Client: A tryptophan sits on a strand of this site, amid tyrosines and acidic residues. The target is the bacterial ribosomal silencing factor RsfS: MTSDELVKKIADLALDKKAKQITILNLKEIIDYADYFILMTGESSLQIKAISDHIEDELAKQGIKAYSKEGYDYLRWVLLDYVDVVVHIFNHETREFYGIERLYADAKMELITEEEL

The starting minibinder, 82 residues long: QETEKEKIKEMLKELKEEVLKSLEEENEEGVEQFAKLVRDPASLIGEEAAEKFDEAIEIFDGRPGPRVLLIFLDFLLKTAEQ

Modelled complex:
């Protein structure tokens, strides 16, 4: 599965669990160590856990395992590392505080909404 | 001063290269050592950078991984270039 296909699959899985503000940053011309970041917001710790678990569980059914998972203990910022695609699941306050979108503002950005299915 | 600012930027670039090597070699032990080294340059750049780093330490239970460290190093480098 290419990174282009993987990031779109992850966006769909995030929508299954009602992740908000799903944002794909295309980093191919910006950094050398990932193709995409995909950012999203969960409205509670429970939802952040559900989003994270759903993405991992569904990708594992296709033989795709995260290289690493971070932040799962406290559910404020969960990072799933799929090498070419890095998943970032935030609560609202943490996402505002770090502003990953502003850091990589030169990246081409795609916003995924529930009505773009 | 320009010389001091250039020294901080050089230090950050070298640290970023070491974190990238750890990521490519899958060496997590080295990553923990690099996290300890990021804190001092963050303080030199400013209080906001130091606060973001300290909060990340809490978020990641004391062990931010190489992807997190790279994001912070990119932030610090962009801030230092201003």
């Amino acid at each position: 599965m290419t990174s282009d296909e993987l990031v779109k699959k992850i966006a769909d899985l995030a929508l299954d669990k009602k992740a908000k503000q799903i944002t794909i940053l295309n980093l191919k011309e910006i950094i050398d160590y990932a193709d995409y970041f995909i950012l999203m917001t969960g409205e509670s710790s429970l939802q952040i856990k559900a989003i994270s678990d759903h993405i991992e569980d569904e990708l594992a059914k296709q033989g795709i395992k995260a290289y690493s998972k971070e932040g799962y203990d406290y559910l404020r910022w969960v990072l799933l590392d799929y090498v070419d695609v890095v998943v970032h699941i935030f609560n609202h306050e943490t996402r505002e505080f770090y502003g990953i979108e502003r850091l990589y503002a030169d990246a081409k950005m795609e916003l995924i909404t529930e009505e773009e299915l | 001063q320009e010389t001091e600012k250039e020294k901080i930027k050089e230090m950050l670039k070298e640290l970023k290269e070491e974190v990238l090597k750890s990521l490519e070699e899958e060496n997590e032990e080295g990553v923990e050592q690099f996290a300890k080294l990021v804190r001092d340059p963050a303080s030199l750049i400013g209080e906001e950078a130091a606060e973001k780093f300290d909060e990340a330490i809490e978020i990641f239970d004391g062990r931010p991984g190489p992807r997190v460290l790279l994001i912070f190093l990119d932030f610090l480098l962009k801030t230092a270039e201003q």

Consultant: All structures and binding effects here come from computer prediction, not laboratory measurement. Each trial is compared with the parent, the best design so far.

Client: Would binder changes K16→V and K52→L raise or lower predicted binding? K16 in helix 1 grazes target Y33; K52 in helix 3 lies against target F97 and Y98, hydrogen-bonding to the F97 backbone.

Consultant: Lower it sharply, by prediction. V16 makes no lasting contact, and L52 keeps the packing but loses the F97 bond. That bond may matter, though neither change is isolated.

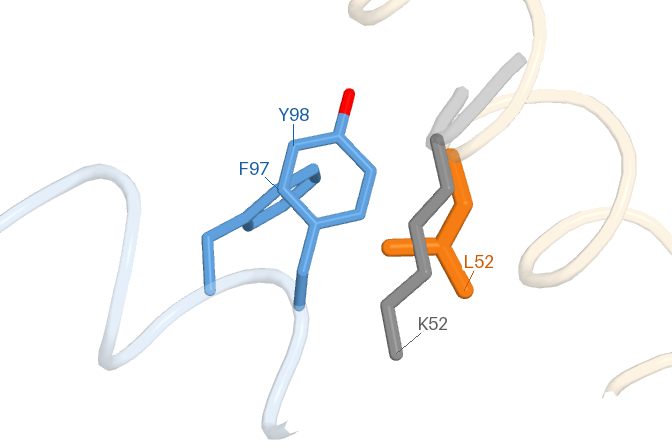
K52→L beside target F97 and Y98, with the old side chain gray, the new orange and target residues blue. Here and below, any dashes link polar atoms that lie close in one sampled model; some don't hold up in repeat predictions, and the text doesn't count them.

Client: What is the net effect of L20→K in helix 1 and E26→R in a loop? L20 rests on target Y33, E26 on target Y67.

Consultant: A predicted gain in binding, so both carry forward. The packing remains, while K20 forms a salt bridge with target D32 and R26 with target D81. Positive charge seems to suit this acidic patch.

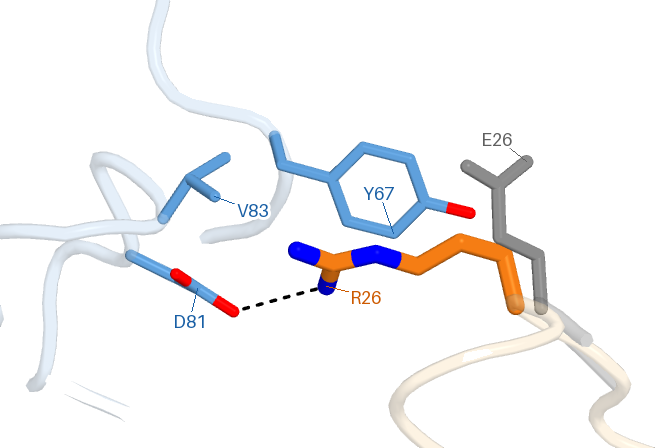
E26→R with target Y67, D81 and V83.

Client: Do K16→W, F60→L and D61→E improve or worsen modelled binding? K16 skims target Y33, F60 in helix 3 covers target E70, G71 and W77, and loop residue D61 hydrogen-bonds to target Y74.

Consultant: They worsen predicted binding greatly. W16 meets target Y33, and E61 bonds to the target backbone, still near acidic D73. L60 loses target G71, perhaps fitting less well than a flat ring.

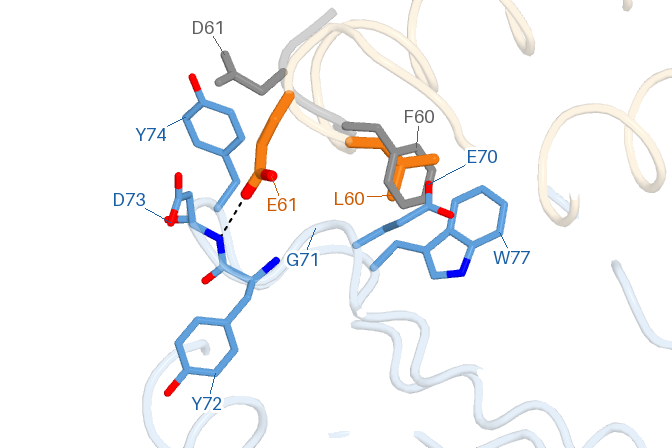
D61→E and F60→L with target E70, G71, D73, Y74 and W77.

Client: Is the binder predicted to be stronger or weaker with K20→N and L23→V in helix 1? K20 pairs with target D32; L23 brushes target Y33 and D81.

Consultant: Much weaker, as modelled. Both new residues hardly reach the target, and the bridges to its D32 and D81 disappear, a likely cause.

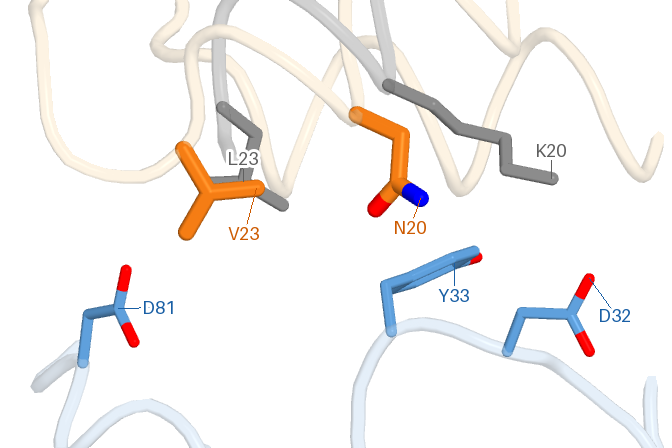
K20→N and L23→V with target D32, Y33 and D81.

Client: Better, worse or a tie for E2→K in a loop and D40→K in helix 2? Neither old residue steadily touches the target.

Consultant: Better in the prediction, and both stay. Neither lysine makes steady contact, so the interface doesn't explain it; long-range attraction to the acidic target might.

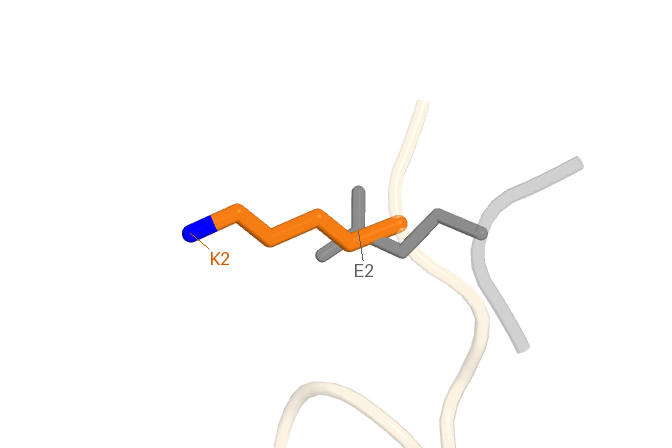
E2→K, with no target residue close enough to draw.

Client: Are K52→F, F60→M and F75→V worth keeping? K52 bonds to target F97, F60 lies on target W77, and F75 in helix 4 meets target L103.

Consultant: No, predicted binding declines. All keep their packing partners, but F52 cannot make the F97 bond, and binder D61 shifts from target Y74 to G71. Those lost polar contacts may be responsible.

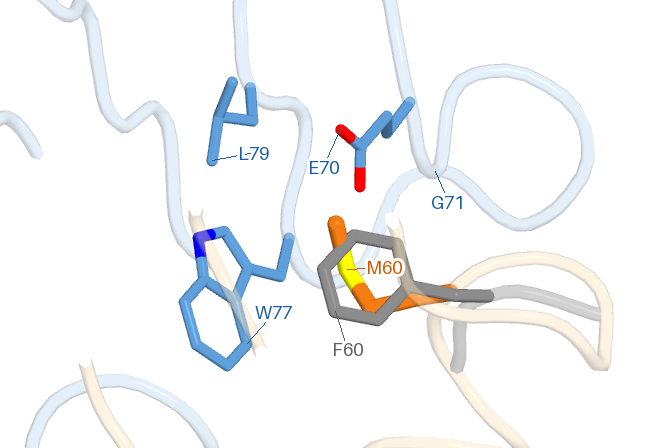
F60→M with target E70, G71, W77 and L79.

Client: Would E55→V and R67→K raise or lower predicted binding? E55 in helix 3 pairs with target R76 and touches F97. R67 in helix 4 pairs with target D81 and bonds to the target backbone at Y33 and V83.

Consultant: They are expected to raise it, and both join the parent. K67 preserves the arginine's polar contacts. V55 sits against target F97 and Y98 while binder E58 takes over the R76 bridge, which probably makes an acid at 55 dispensable.

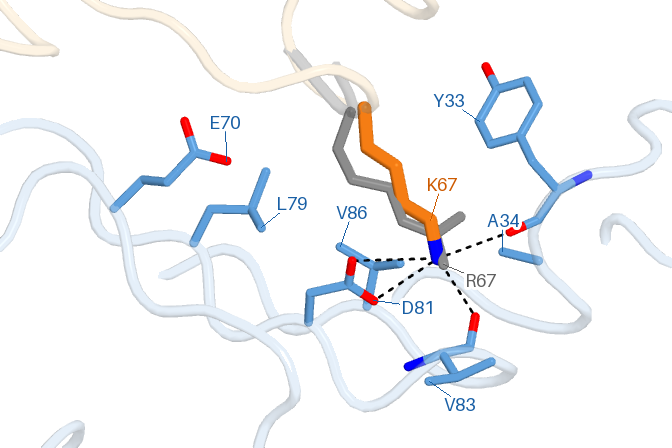
R67→K with target Y33, L79, D81, V83 and V86.

Client: What is the net effect of F34→Y and D61→G? F34 in helix 2 has no steady target contact; D61 bonds to and leans on target Y74.

Consultant: A net loss in computed binding. Binder Y34 adds no contact, and G61 only grazes Y74. Lost contact or a floppier loop could explain it.

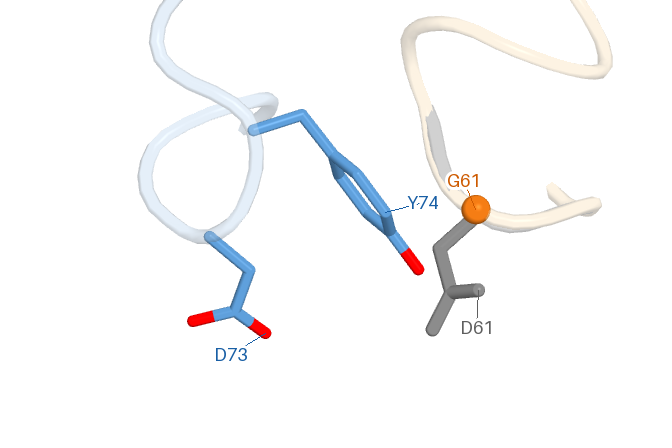
D61→G with target D73 and Y74.

Client: Do K52→M and I59→D improve or worsen computed binding? K52 bonds to target F97 and Y98; I59 in helix 3 rests against target R76 and W77.

Consultant: They worsen it, the prediction says. M52 loses those bonds. D59 pairs with R76 and bonds to Y98 but leaves W77, suggesting that polar contacts poorly replace hydrophobic packing here.

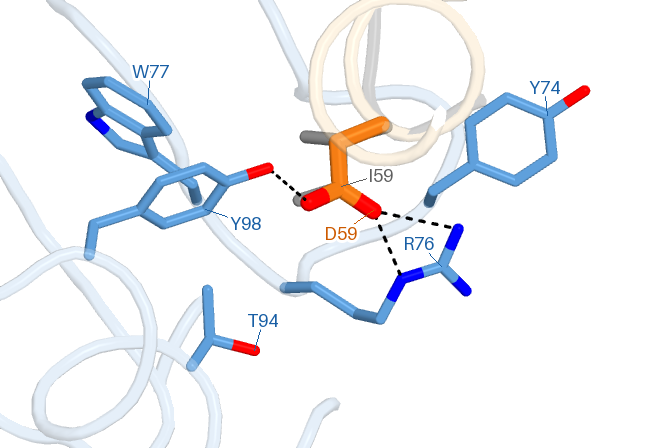
I59→D with target R76, W77 and Y98.

Client: Is the binder expected to be stronger or weaker with R63→Q and K78→D? Loop residue R63 brushes target E70; K78 in helix 4 touches target L103 and bonds to the backbone of target R102.

Consultant: A weaker binder, as computed. Q63 still brushes E70, and D78 keeps L103 but loses the backbone bond. Both also make the binder more negative, probably unhelpful against an acidic target.

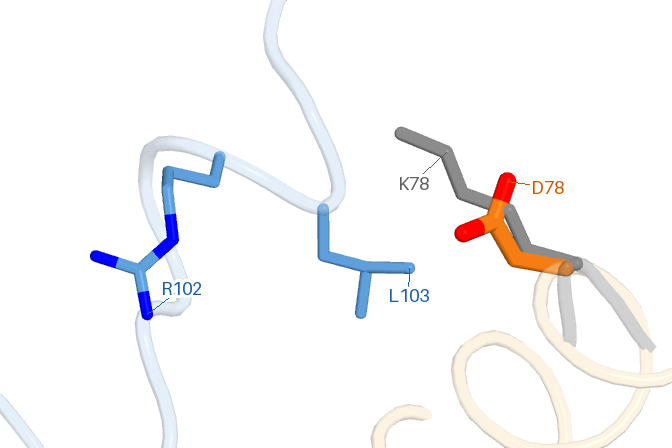
K78→D with target R102 and L103.

Client: Better, worse or a tie for I59→L and D74→M? I59 contacts target R76 and W77; D74 in helix 4 hydrogen-bonds to target Y33 and Y104.

Consultant: Far worse, by prediction. L59 adds target Y98, but M74 loses the tyrosine bonds, and binder E58 and K78 lose their polar links too. The missing polar network is a plausible cause, though either change could contribute.

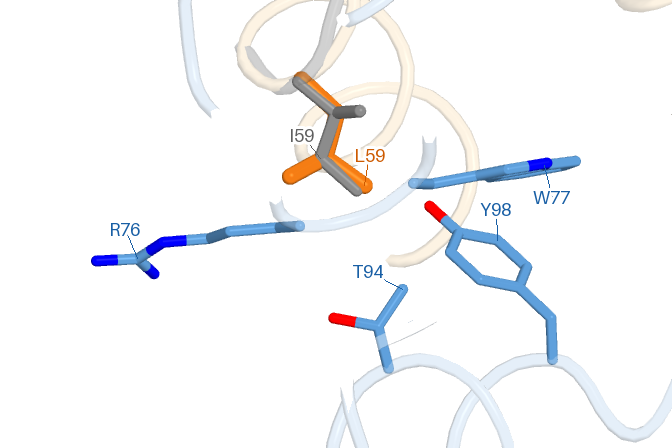
I59→L with target R76, W77, T94 and Y98.

Client: Are D61→S and P66→F worth keeping? D61 holds target Y74, close to the like charge of target D73; P66 in helix 4 has no stable contact.

Consultant: Not especially; predicted binding barely moves, and the parent stays. S61 bonds to D73 instead, perhaps an even trade, while F66 just reaches target Y67.

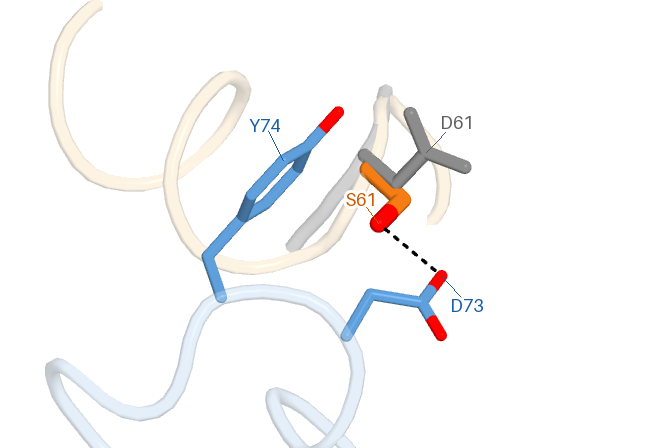
D61→S with target D73 and Y74.

Client: Would G46→S and F75→L raise or lower predicted binding? Loop residue G46 lacks steady contact; F75 meets target L103.

Consultant: Neither; expected binding is about the same, so they aren't kept. S46 adds no contact, and leucine apparently suffices to cover L103.

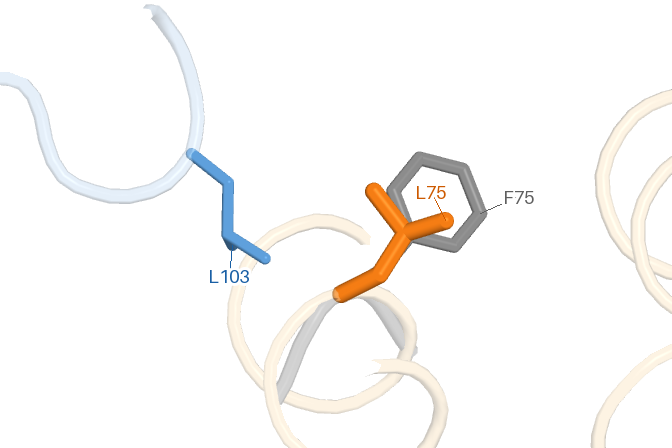
F75→L with target L103.

Client: What is the net effect of V55→D and V68→I? V55 lies on target F97 and Y98; V68 in helix 4 skims target E70 and L79.

Consultant: A large predicted loss. Yet D55 pairs with target R76 and bonds to Y98, and I68 reaches target W77 and L79. These contacts don't explain it; burying a charge beside aromatic rings may be costly.

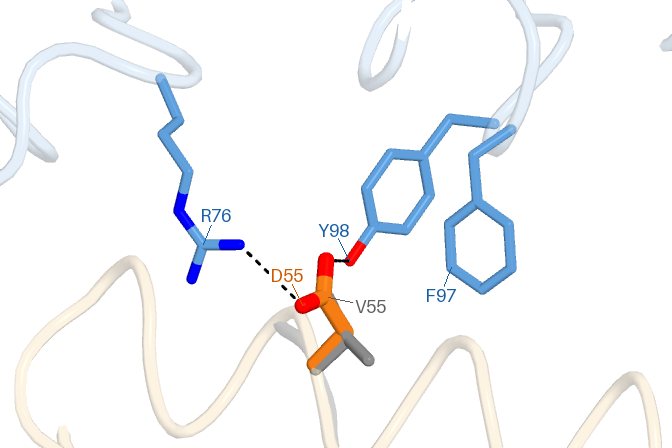
V55→D with target R76, F97 and Y98.

Client: Do A49→L, K52→F and F75→L improve or worsen predicted binding? A49 in helix 3 has no lasting contact, K52 bonds to target F97, and F75 touches target L103.

Consultant: They worsen modelled binding severely. L49 adds no contact, L75 keeps L103, and F52 loses the F97 bond. Since F75→L appears in a tie, suspicion falls on the other changes.

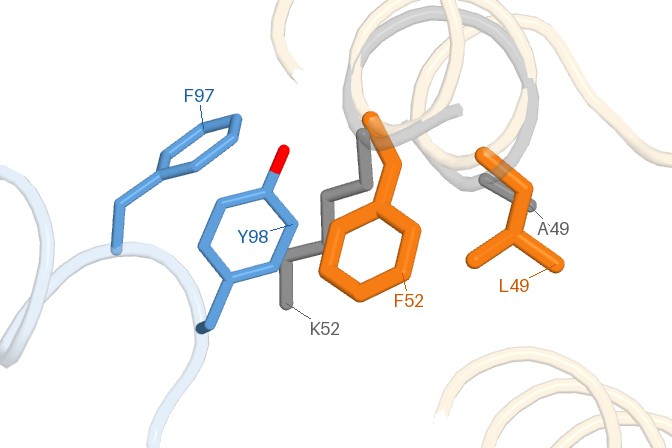
K52→F and A49→L with target F97 and Y98.

Client: Is the binder expected to be stronger or weaker with K67→Y and L70→Y in helix 4? K67 pairs with target D81; L70 leans on target Y33.

Consultant: Far weaker in the prediction. Y70 keeps Y33, and binder Y67 packs more widely but gives up the D81 bridge and the bond to target V83. This spot probably prefers a positive charge, though added bulk may also hurt.

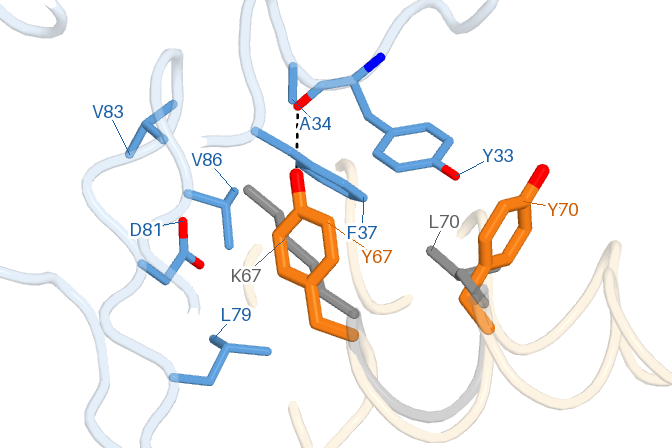
K67→Y and L70→Y with target Y33, F37, D81 and V83.

Client: Better, worse or a tie for V55→S, A56→L and F75→M? V55 touches target F97 and Y98, A56 in helix 3 bonds to Y98 through its backbone, and F75 meets target L103.

Consultant: Better, as predicted, and all are kept. S55 makes little contact, but L56 settles against target W77 and Y98, and binder I59, F72 and M75 also reach Y98. Enclosing that ring may outweigh binder D74's lost bond to target Y33, though no single change can be credited.

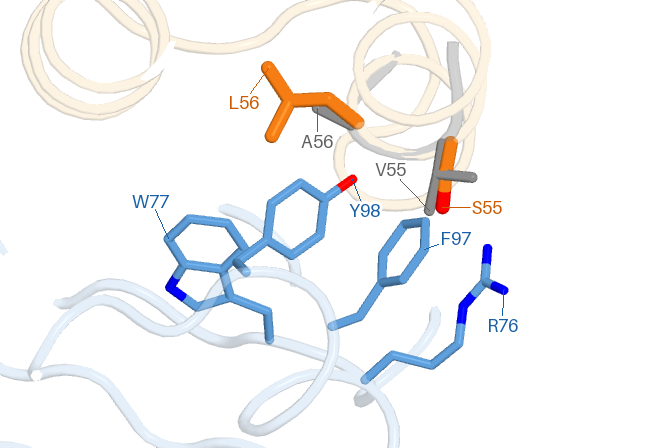
V55→S and A56→L with target R76, W77, F97 and Y98.

Client: Which design is best overall?

Consultant: This one, with a confidently modelled interface and far better predicted binding than the start: QKTEKEKIKEMLKELKEEVKKSLEERNEEGVEQFAKLVRKPASLIGEEAAEKFDSLIEIFDGRPGPKVLLIFLDMLLKTAEQ

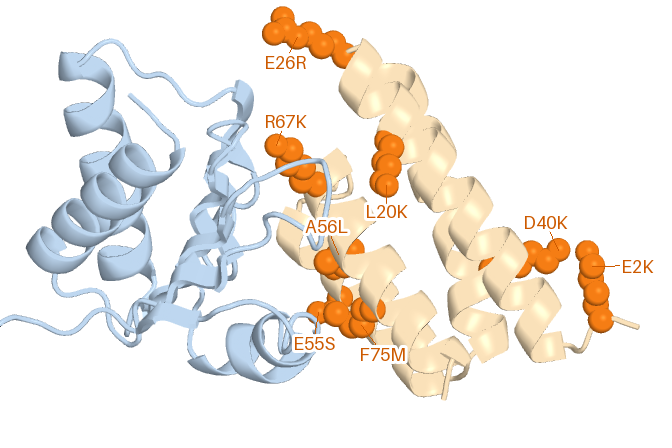
The final complex, target pale blue and binder pale orange, with side chains that differ from the start as orange spheres.

Client: What does this target want from a binder?

Consultant: The predictions favor a hydrophobic center: binder L56, I59, F60, F72 and M75 around target W77, Y98 and L103, with binder L70 and I71 on target Y33 and F37. Around it, they favor positive side chains, with binder K20 facing target D32, K67 facing target D81, and R26 against target Y67. They also favor hydrogen bonds from binder K52 and K78 to the target backbone, and from binder D74 to target Y104.

They disfavor acids at binder positions 55, 59 and 78, hydrophobic replacements at 52 and 74, and tyrosines at 67 and 70. Every trial combines changes, so these preferences for individual positions remain inferences.